A tyrosine on a helix of this Pseudomonas RxLR effector protein stands out in the binding site, where residues from two antibody loops gather around it.

Target sequence: MNEPLYTPEQVAKRNAATDKHVRRWLAELPSTEKLEFLKQLWPLNFRFTLLLVQGARLSRQESESLLVHWLRHGNHNGAQELIKRLEPVLGEKRFWRVVAQEELSPAMYDFINYHSHGRLDAERS

Starting antibody Fv: VH: QVQLVQSGAEVKKPGASVKVSCKASGYTFTKFSIHWVRQAPGQGLEWVGWIISGAGVTFYAQKFRGRVTMTRDTSISTAYMELSRLRSDDTAVYYCARLPISFARPEDAEGPWGRGTLVTVSS VL: QAVLTQPPSVSGAPGQRVTISCTGSSSNIGDGSGVHWYQQLPGTAPKLLIYENNKRQSGVPDRFSGSKSGTSASLAITGLQAEDEADYYCQSIDDSLNQYVFGGGTQLTVL

Here is the predicted structure of the unmutated complex.
């Protein structure tokens, strides 16, 4: 199958009749295609992207790749959801190591630090 | 009550530097960033930059890079802005402020501003 | 040359409704960045009125309201009163510039 069954734009709009099929379809994609789809979906509907990640059966490496991508390219308004949804997936130690090592935009730094109650500052001191 | 108290007015000559202070009270200083915003006479608000009070991480608007330095002293809950190589078009009121953060708790949604510090640059 | 564009002035009679627009781009308002509104009375510091598009700050009358759509935002003032005569600024974050950005300001005159 050379063309994807769904596009990020279609999935971002949500559709109660198809959302369950999207979850299954995504989980069956090869790793590279799965990651690219999720990276393209994030800016369109980051809440639904995070819900799909729960069912996507991602490895720790794949989850870390997504985190790095979103820290570099994501909107700072997603900072609270990033922490809430990805810290449990990666584990506390790995999550904060990754975040502390990334060169964050000033807004992303400020928002992550606020929503982590100063944890980012503590990790870099 | 949450307050930001700024140092008094300054008169400077072109080429000099100025350092404005902003003392915070009524909240945990290291929990929030301090922003610096200026307003030239009769003009609008212009963002200068900010400092993350806890770690001292700074970011400056492109227009001011190379001339502005923002620092803080957490022991006295005070932020500073220093602007160097002053010129007449740097004449403005300089404010410190907390600006809104998305999804902040209601008790943290306050956005206090200092009363401003007039910096006049004239020969 | 403000990143966010506001009309320089608006006016209305007491009791009327006025709106103040704030036009941005896909790198700020259009990417979901929140829009905040400030009132500045003559000779005073700005005061936060509306944050996160449509939330009123404590003590702000409900005749002030905000909205956002696409790359633009709007502040509405109903039941206009003489004390509303002030300058109004919108503010957001621009991810392309990595800067906090203000609108150019709007002078509201109550007729």
């Amino acid at each position: 199958m050379n063309e994807p069954l769904y596009t990020p734009e279609q999935v971002a709009k949500r559709n109660a009749a198809t959302d369950k099929h999207v979850r299954r379809w995504l989980a069956e994609l090869p790793s590279t295609e799965k990651l690219e789809f999720l990276k393209q979906l994030w800016p369109l509907n980051f809440r639904f992207t995070l819900l799909l990640v729960q069912g996507a059966r991602l490895s720790r490496q794949e989850s870390e790749s997504l985190l790095v991508h979103w820290l570099r390219h994501g909107n700072h308004n997603g900072a609270q959801e990033l922490i809430k949804r990805l810290e449990p997936v990666l584990g506390e130690k790995r999550f904060w190591r990754v975040v502390a090592q990334e060169e964050l935009s000033p807004a992303m730094y400020d928002f992550i630090n606020y929503h982590s109650h100063g944890r980012l500052d503590a990790e870099r001191s | 009550q949450v307050q930001l108290v700024q140092s008094g007015a300054e008169v400077k000559k072109p080429g000099a530097s100025v350092k404005v202070s902003c003392k915070a009270s009524g909240y945990t200083f290291t929990k929030f960033s301090i922003h610096w915003v200026r307003q030239a006479p009769g003009q609008g608000l212009e963002w200068v930059g900010w400092i993350i009070s806890g770690a001292g991480v700074t970011f400056y608007a492109q227009k001011f890079r190379g001339r502005v330095t923002m620092t803080r002293d957490t022991s006295i809950s005070t932020a500073y802005m220093e602007l160097s190589r002053l010129r007449s078009d740097d004449t403005a009121v300089y404010y410190c402020a907390r600006l809104p953060i998305s999804f902040a708790r209601p008790e943290d949604a306050e956005g206090p501003w200092g009363r401003g510090t007039l910096v006049t640059v004239s020969s | 040359q403000a990143v966010l564009t506001q009309p320089p002035s608006v006016s209305g009679a007491p009791g009327q409704r006025v709106t103040i627009s704030c036009t941005g781009s896909s790198s700020n308002i259009g990417d979901g960045s929140g829009v905040h509104w400030y009132q500045q009375l003559p000779g005073t510091a700005p005061k936060l009125l509306i944050y996160e598009n449509n939330k009123r700050q404590s003590g702000v009358p409900d005749r002030f309201s905000g909205s956002k759509s696409g790359t633009s935002a709007s502040l509405a003032i109903t039941g206009l009163q003489a004390e509303d005569e002030a300058d109004y600024y919108c503010q957001s974050i621009d991810d392309s510039l990595n800067q906090y950005v203000f609108g150019g300001g709007t002078q509201l005159t109550v007729l």

All structures and binding outcomes here come from computation, with nothing measured. Antibody residues are marked heavy or light, and numbering runs sequentially along each chain.

The tyrosine is target Y114, met by CDR-H1 and CDR-H3. CDR-H2 covers target P106, Y109, D110 and D121, while the light chain reaches target N75, H76 and N77. Each candidate is made from the incumbent, the best design so far, and compared with it.

## Heavy V57Y and F59M

Will the target be bound less tightly after heavy V57Y and F59M?

Prediction: Yes, less tightly. In CDR-H2, the valine rests against target Y109 and the phenylalanine against target P106. The candidate has no reliable pose. Crowding by tyrosine or loss of the ring against proline could be responsible, but the two changes cannot be separated. The start remains the incumbent.

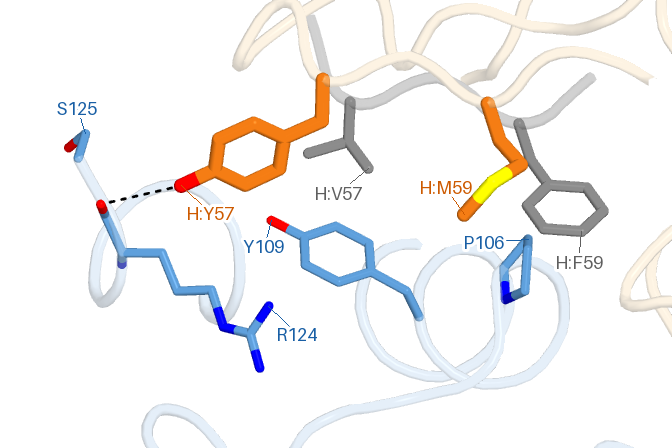
Heavy V57Y and F59M near target P106 and Y109, with old side chains gray, new ones orange and target residues blue. Only one of the repeated predictions is pictured each time, with dashes for its possible hydrogen bonds; the discussion ignores those that don't recur across predictions.

## Heavy F32R and A55K

Compared with the incumbent, does the version with heavy F32R and A55K bind better?

Prediction: Yes, binding improves. Arginine in CDR-H1 lies against target Y114, as phenylalanine does. Lysine in CDR-H2 keeps alanine's packing and backbone hydrogen bond with target D121, and its positive charge may suit that acidic neighbour. Either change could account for the gain, and both carry forward.

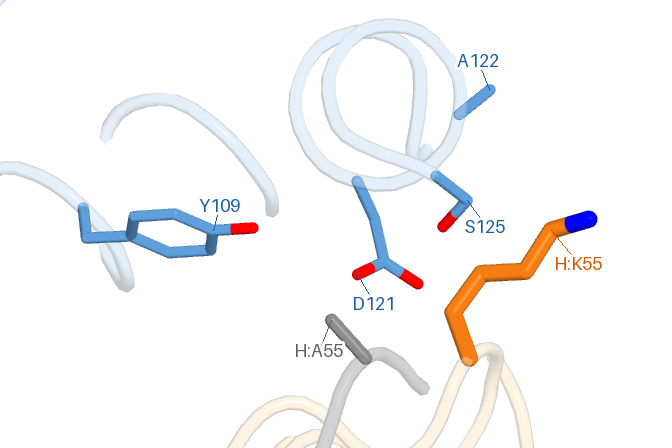
Heavy A55K with target Y109, D121 and S125.

## Heavy K55A

How would heavy K55A alter engagement with the target?

Prediction: It weakens engagement greatly. Returning to alanine leaves no trustworthy pose and isolates the value of lysine in this background. Alanine makes the backbone bond to target D121 in the starting design, so lysine's advantage probably lies in its charge or reach. Lysine stays.

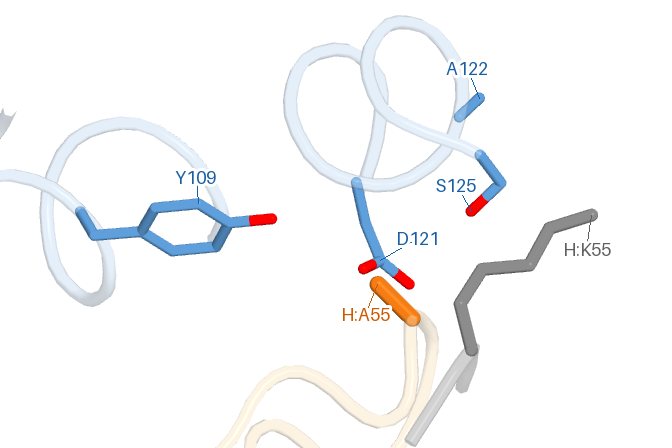
Heavy K55A laid onto the earlier design's pose, beside target D121 and S125.

## Heavy F103Y

Does heavy F103Y undermine what the incumbent already does well?

Prediction: No, it keeps pace. With a hydroxyl added, this CDR-H3 ring leans on target F46 instead of N77, apparently an even trade. The incumbent keeps its phenylalanine.

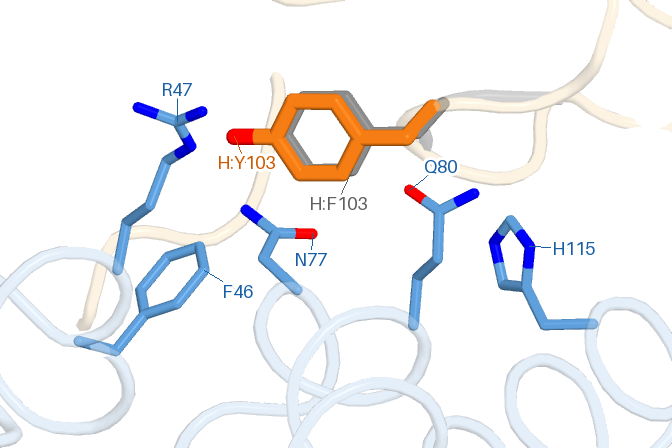
Heavy F103Y among target F46, R47 and N77.

## Heavy H35E and K55H

Can I order heavy H35E with K55H without worrying about losing binding?

Prediction: No, binding likely drops sharply. Heavy H35 in CDR-H1 only grazes target D110, while heavy K55 meets target D121. Neither replacement can be placed with confidence. Adding an acid and removing a dependable positive charge may both be unfavorable near these aspartates. The pair is set aside.

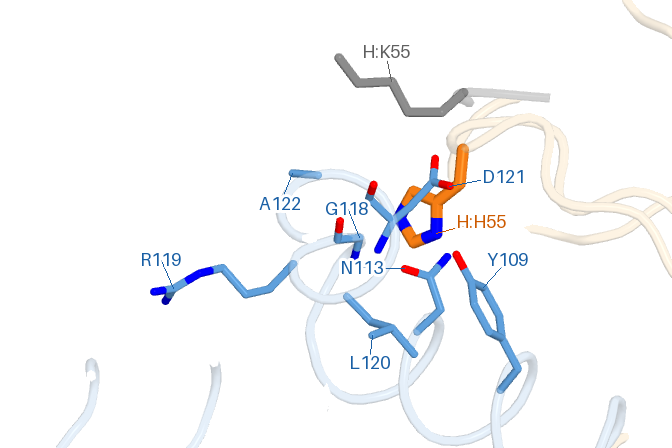
Heavy K55H laid onto the earlier design's pose, near target Y109, N113 and D121.

## Light I93L and D95N

Relative to the incumbent, is the candidate with light I93L and D95N a tighter or a looser binder?

Prediction: Much looser. In CDR-L3, isoleucine touches target H76, A107 and F111, whereas leucine keeps only H76. Light position 95 makes glancing contacts before and after. Across the interface, CDR-H2 loses packing on target Y109 and N113 and its backbone bond to D121, suggesting a wider shift in fit. Neither change is kept.

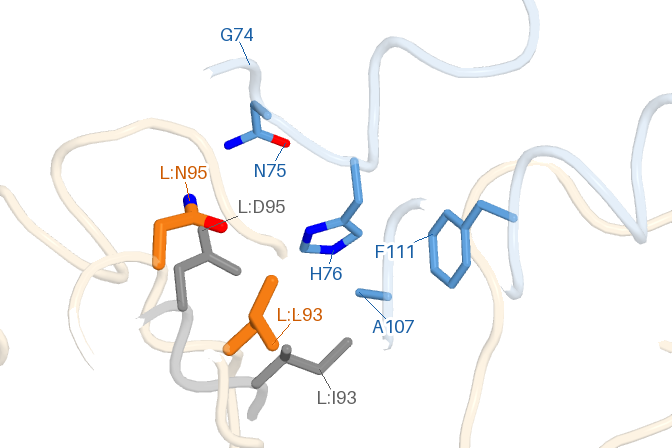
Light I93L and D95N with target N75, H76, A107 and F111.

## Light E52I

Will the target be held less tightly after light E52I?

Prediction: Yes, far less tightly. This CDR-L2 glutamate has no consistent contact with the target, and the isoleucine candidate has no dependable pose. The contacts do not explain the loss. Glutamate stays.

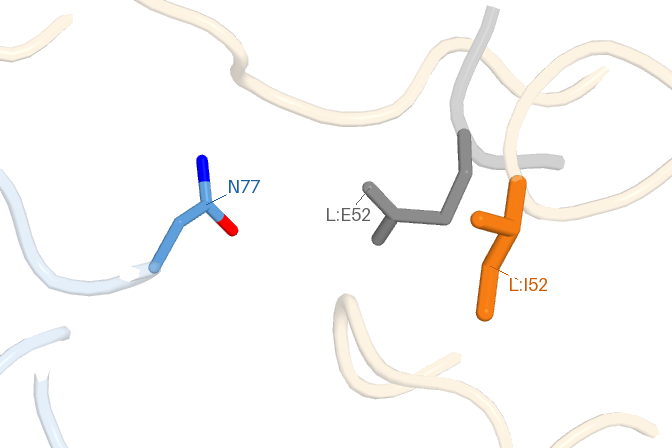
Light E52I with target N77.

## Heavy I101L

Could you tell me whether heavy I101L improves on the incumbent's binding?

Prediction: No, binding declines steeply. The CDR-H3 isoleucine nestles against target F111 and Y114, and with leucine the pose becomes uncertain. The two side chains match in size but branch at different carbons, so shape seems to matter against these rings. Isoleucine is retained.

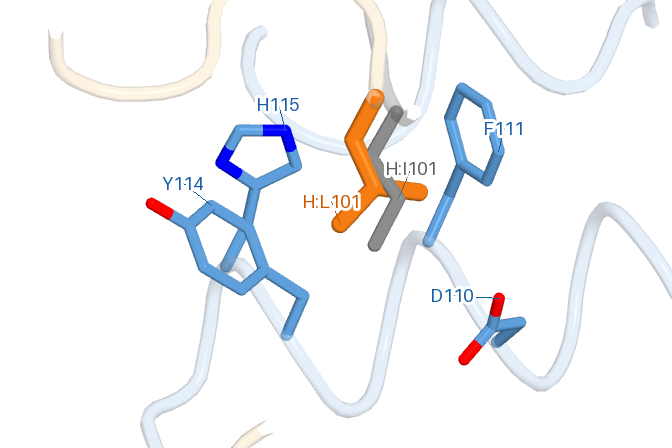
Heavy I101L beside target F111 and Y114.

## Heavy R105D

How would heavy R105D affect engagement with the target?

Prediction: It strengthens engagement. Both residues give CDR-H3 a backbone hydrogen bond with target Y114. Elsewhere, heavy W50 gains a hydrogen bond to the backbone of target P106, light D95 regains one to target H76, and heavy I52 trades target N113 for D110. The charge reversal may therefore help indirectly, by adjusting how the antibody sits. It carries forward.

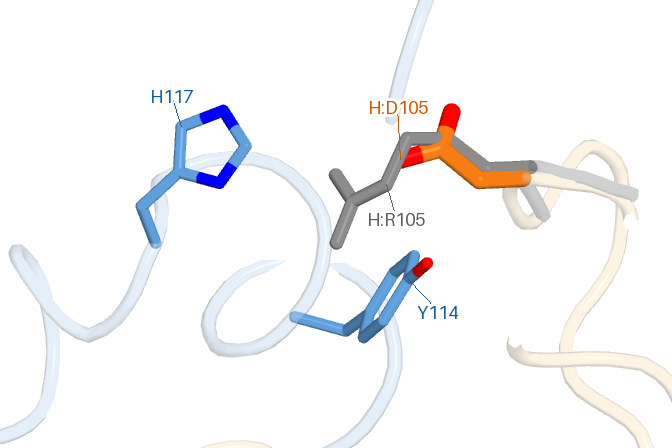
Heavy R105D near target Y114 and H117.

## Heavy P100N

Does heavy P100N undermine the incumbent's hold on the target?

Prediction: Yes, severely. The proline merely brushes target F111, yet the asparagine candidate cannot be reliably positioned. Proline restricts the backbone and may brace CDR-H3 so that neighbouring heavy I101 and S102 meet the target. Proline stays.

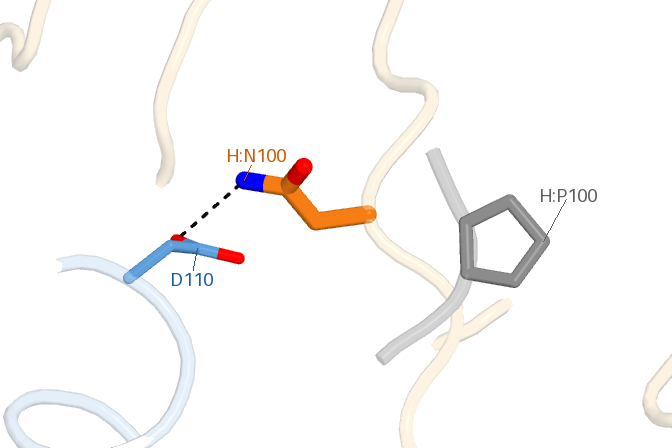
Heavy P100N with target D110.

## Heavy I101V and light G32V

Can I order heavy I101V with light G32V and expect to keep the same binding?

Prediction: No, binding likely drops. The heavy-chain valine still contacts target F111 and Y114. In CDR-L1, however, glycine's backbone hydrogen bond to target N77 gives way to faint contacts, and light S33 loses its bond to target N75. This hints at a disturbed light loop, though neither change is tested alone. Both are dropped.

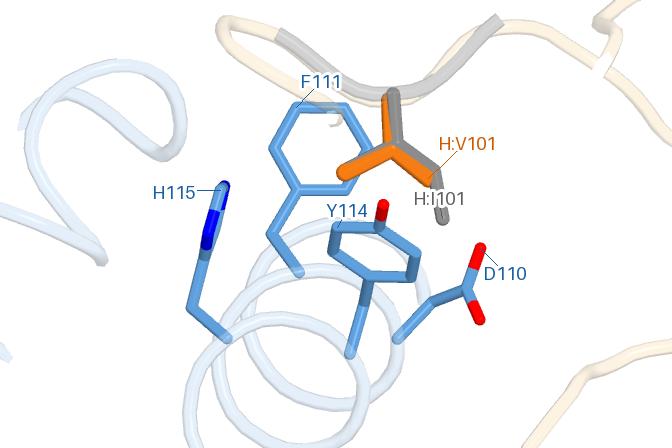
Heavy I101V beside target F111 and Y114.

## Heavy I101M and A104W

Is the candidate with heavy I101M and A104W a tighter or a looser binder than the incumbent?

Prediction: Far looser. Both original CDR-H3 residues press against target Y114, with isoleucine also reaching F111. No convincing pose emerges for their replacements. Flexible methionine may fit poorly, or tryptophan may be too bulky for alanine's place. The incumbent stands.

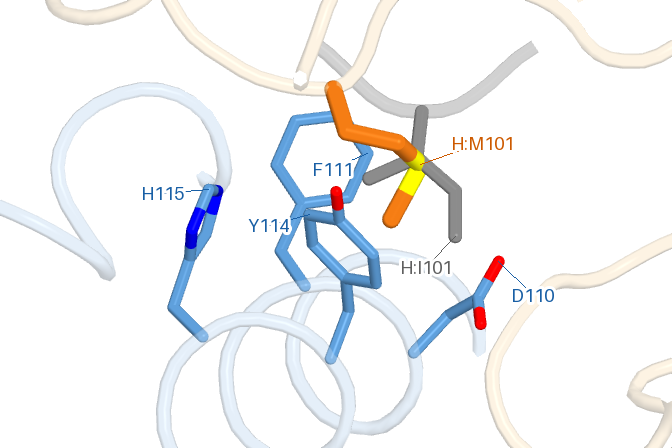
Heavy I101M with target F111, Y114 and H115.

## Light S33N and Y100K

Will the target be bound less tightly after light S33N and Y100K?

Prediction: Yes, much less tightly. The CDR-L1 serine hydrogen-bonds to target N75, and the CDR-L3 tyrosine covers target A107. The new contacts are uncertain. A longer polar group might miss the bond, and a charged lysine might substitute poorly for a ring against alanine. Neither is adopted.

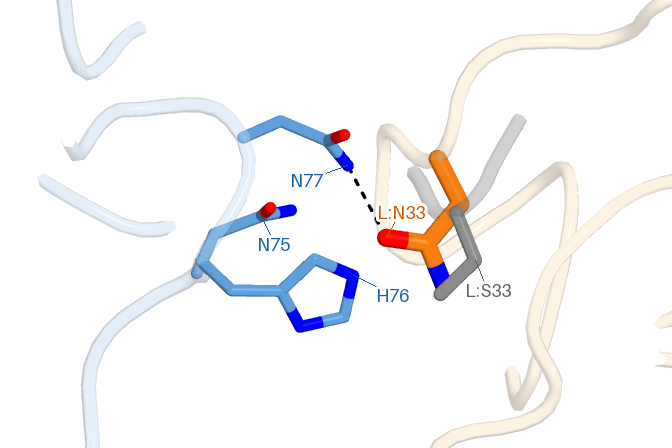
Light S33N near target N75, H76 and N77.

## Heavy F59T

Compared with the incumbent, does heavy F59T improve binding?

Prediction: No, binding declines greatly. The CDR-H2 phenylalanine lies against target P106, while threonine yields no reliable pose. Aromatic rings pack well on proline, and losing that pairing would fit both this result and the earlier candidate carrying heavy F59M. Phenylalanine stays.

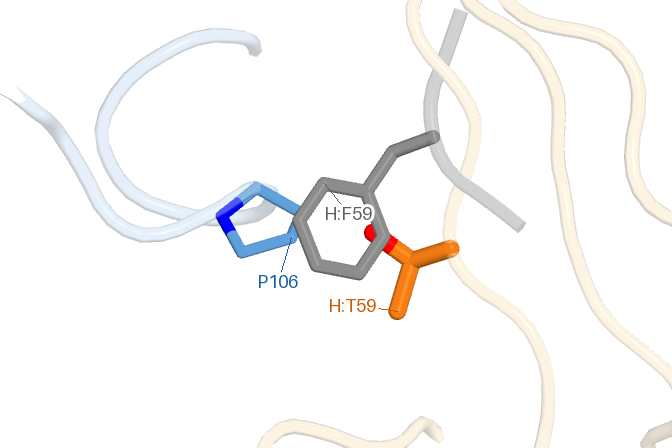
Heavy F59T beside target P106.

## Heavy R32F and light G34F

How would heavy R32F with light G34F alter engagement with the target?

Prediction: They strengthen engagement. The restored CDR-H1 phenylalanine contacts target Y114, as arginine does. In CDR-L1, a ring now rests on target N77, which glycine scarcely reaches. Heavy F103 also meets N77, and light S33 adds a hydrogen bond to target H76, although light I93 loses target F111. Fuller packing around N77 is a plausible cause, but the changes are not separated. Both carry forward.

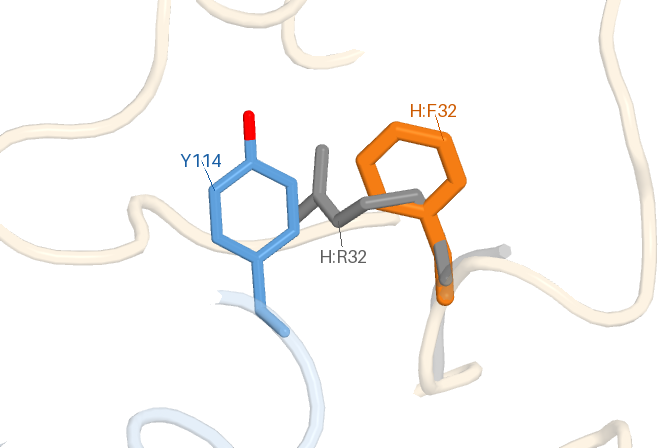
Heavy R32F beside target Y114.

## What does this target want from a binder?

The best design overall carries heavy A55K, heavy R105D and light G34F. It is predicted to bind far better than the start, with a confidently modelled interface.

Its sequence: VH: QVQLVQSGAEVKKPGASVKVSCKASGYTFTKFSIHWVRQAPGQGLEWVGWIISGKGVTFYAQKFRGRVTMTRDTSISTAYMELSRLRSDDTAVYYCARLPISFADPEDAEGPWGRGTLVTVSS VL: QAVLTQPPSVSGAPGQRVTISCTGSSSNIGDGSFVHWYQQLPGTAPKLLIYENNKRQSGVPDRFSGSKSGTSASLAITGLQAEDEADYYCQSIDDSLNQYVFGGGTQLTVL

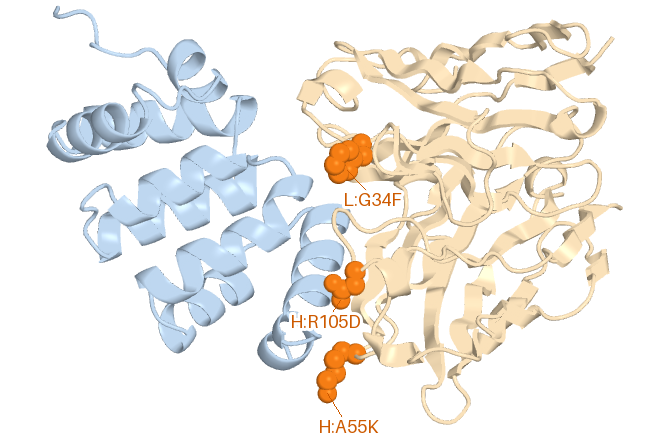
The whole final complex, with the target pale blue, the antibody pale orange and side chains that differ from the start as orange spheres.

The predictions favor closely fitted hydrophobic contacts: isoleucine at heavy 101 against target F111 and Y114, and aromatic rings at heavy 50 and 59 against target P106. They also favor lysine at heavy 55 beside target D121, and aspartate over arginine at heavy 105. Heavy 103 accepts phenylalanine or tyrosine.

Around target N75, H76 and N77, the favored design makes hydrogen bonds through light D31, G32, S33 and D95 and heavy S102. Light F34 adds a ring on N77, while light I93 and Y100 cover target A107. Support for these light-chain choices comes only from modelled contacts and paired changes.

The predictions argue against leucine at heavy 101, a small polar residue at heavy 59 and giving up the lysine at heavy 55. They also favor preserving heavy P100 and light E52, whose tested replacements sharply weaken predicted binding even though the originals make little direct contact.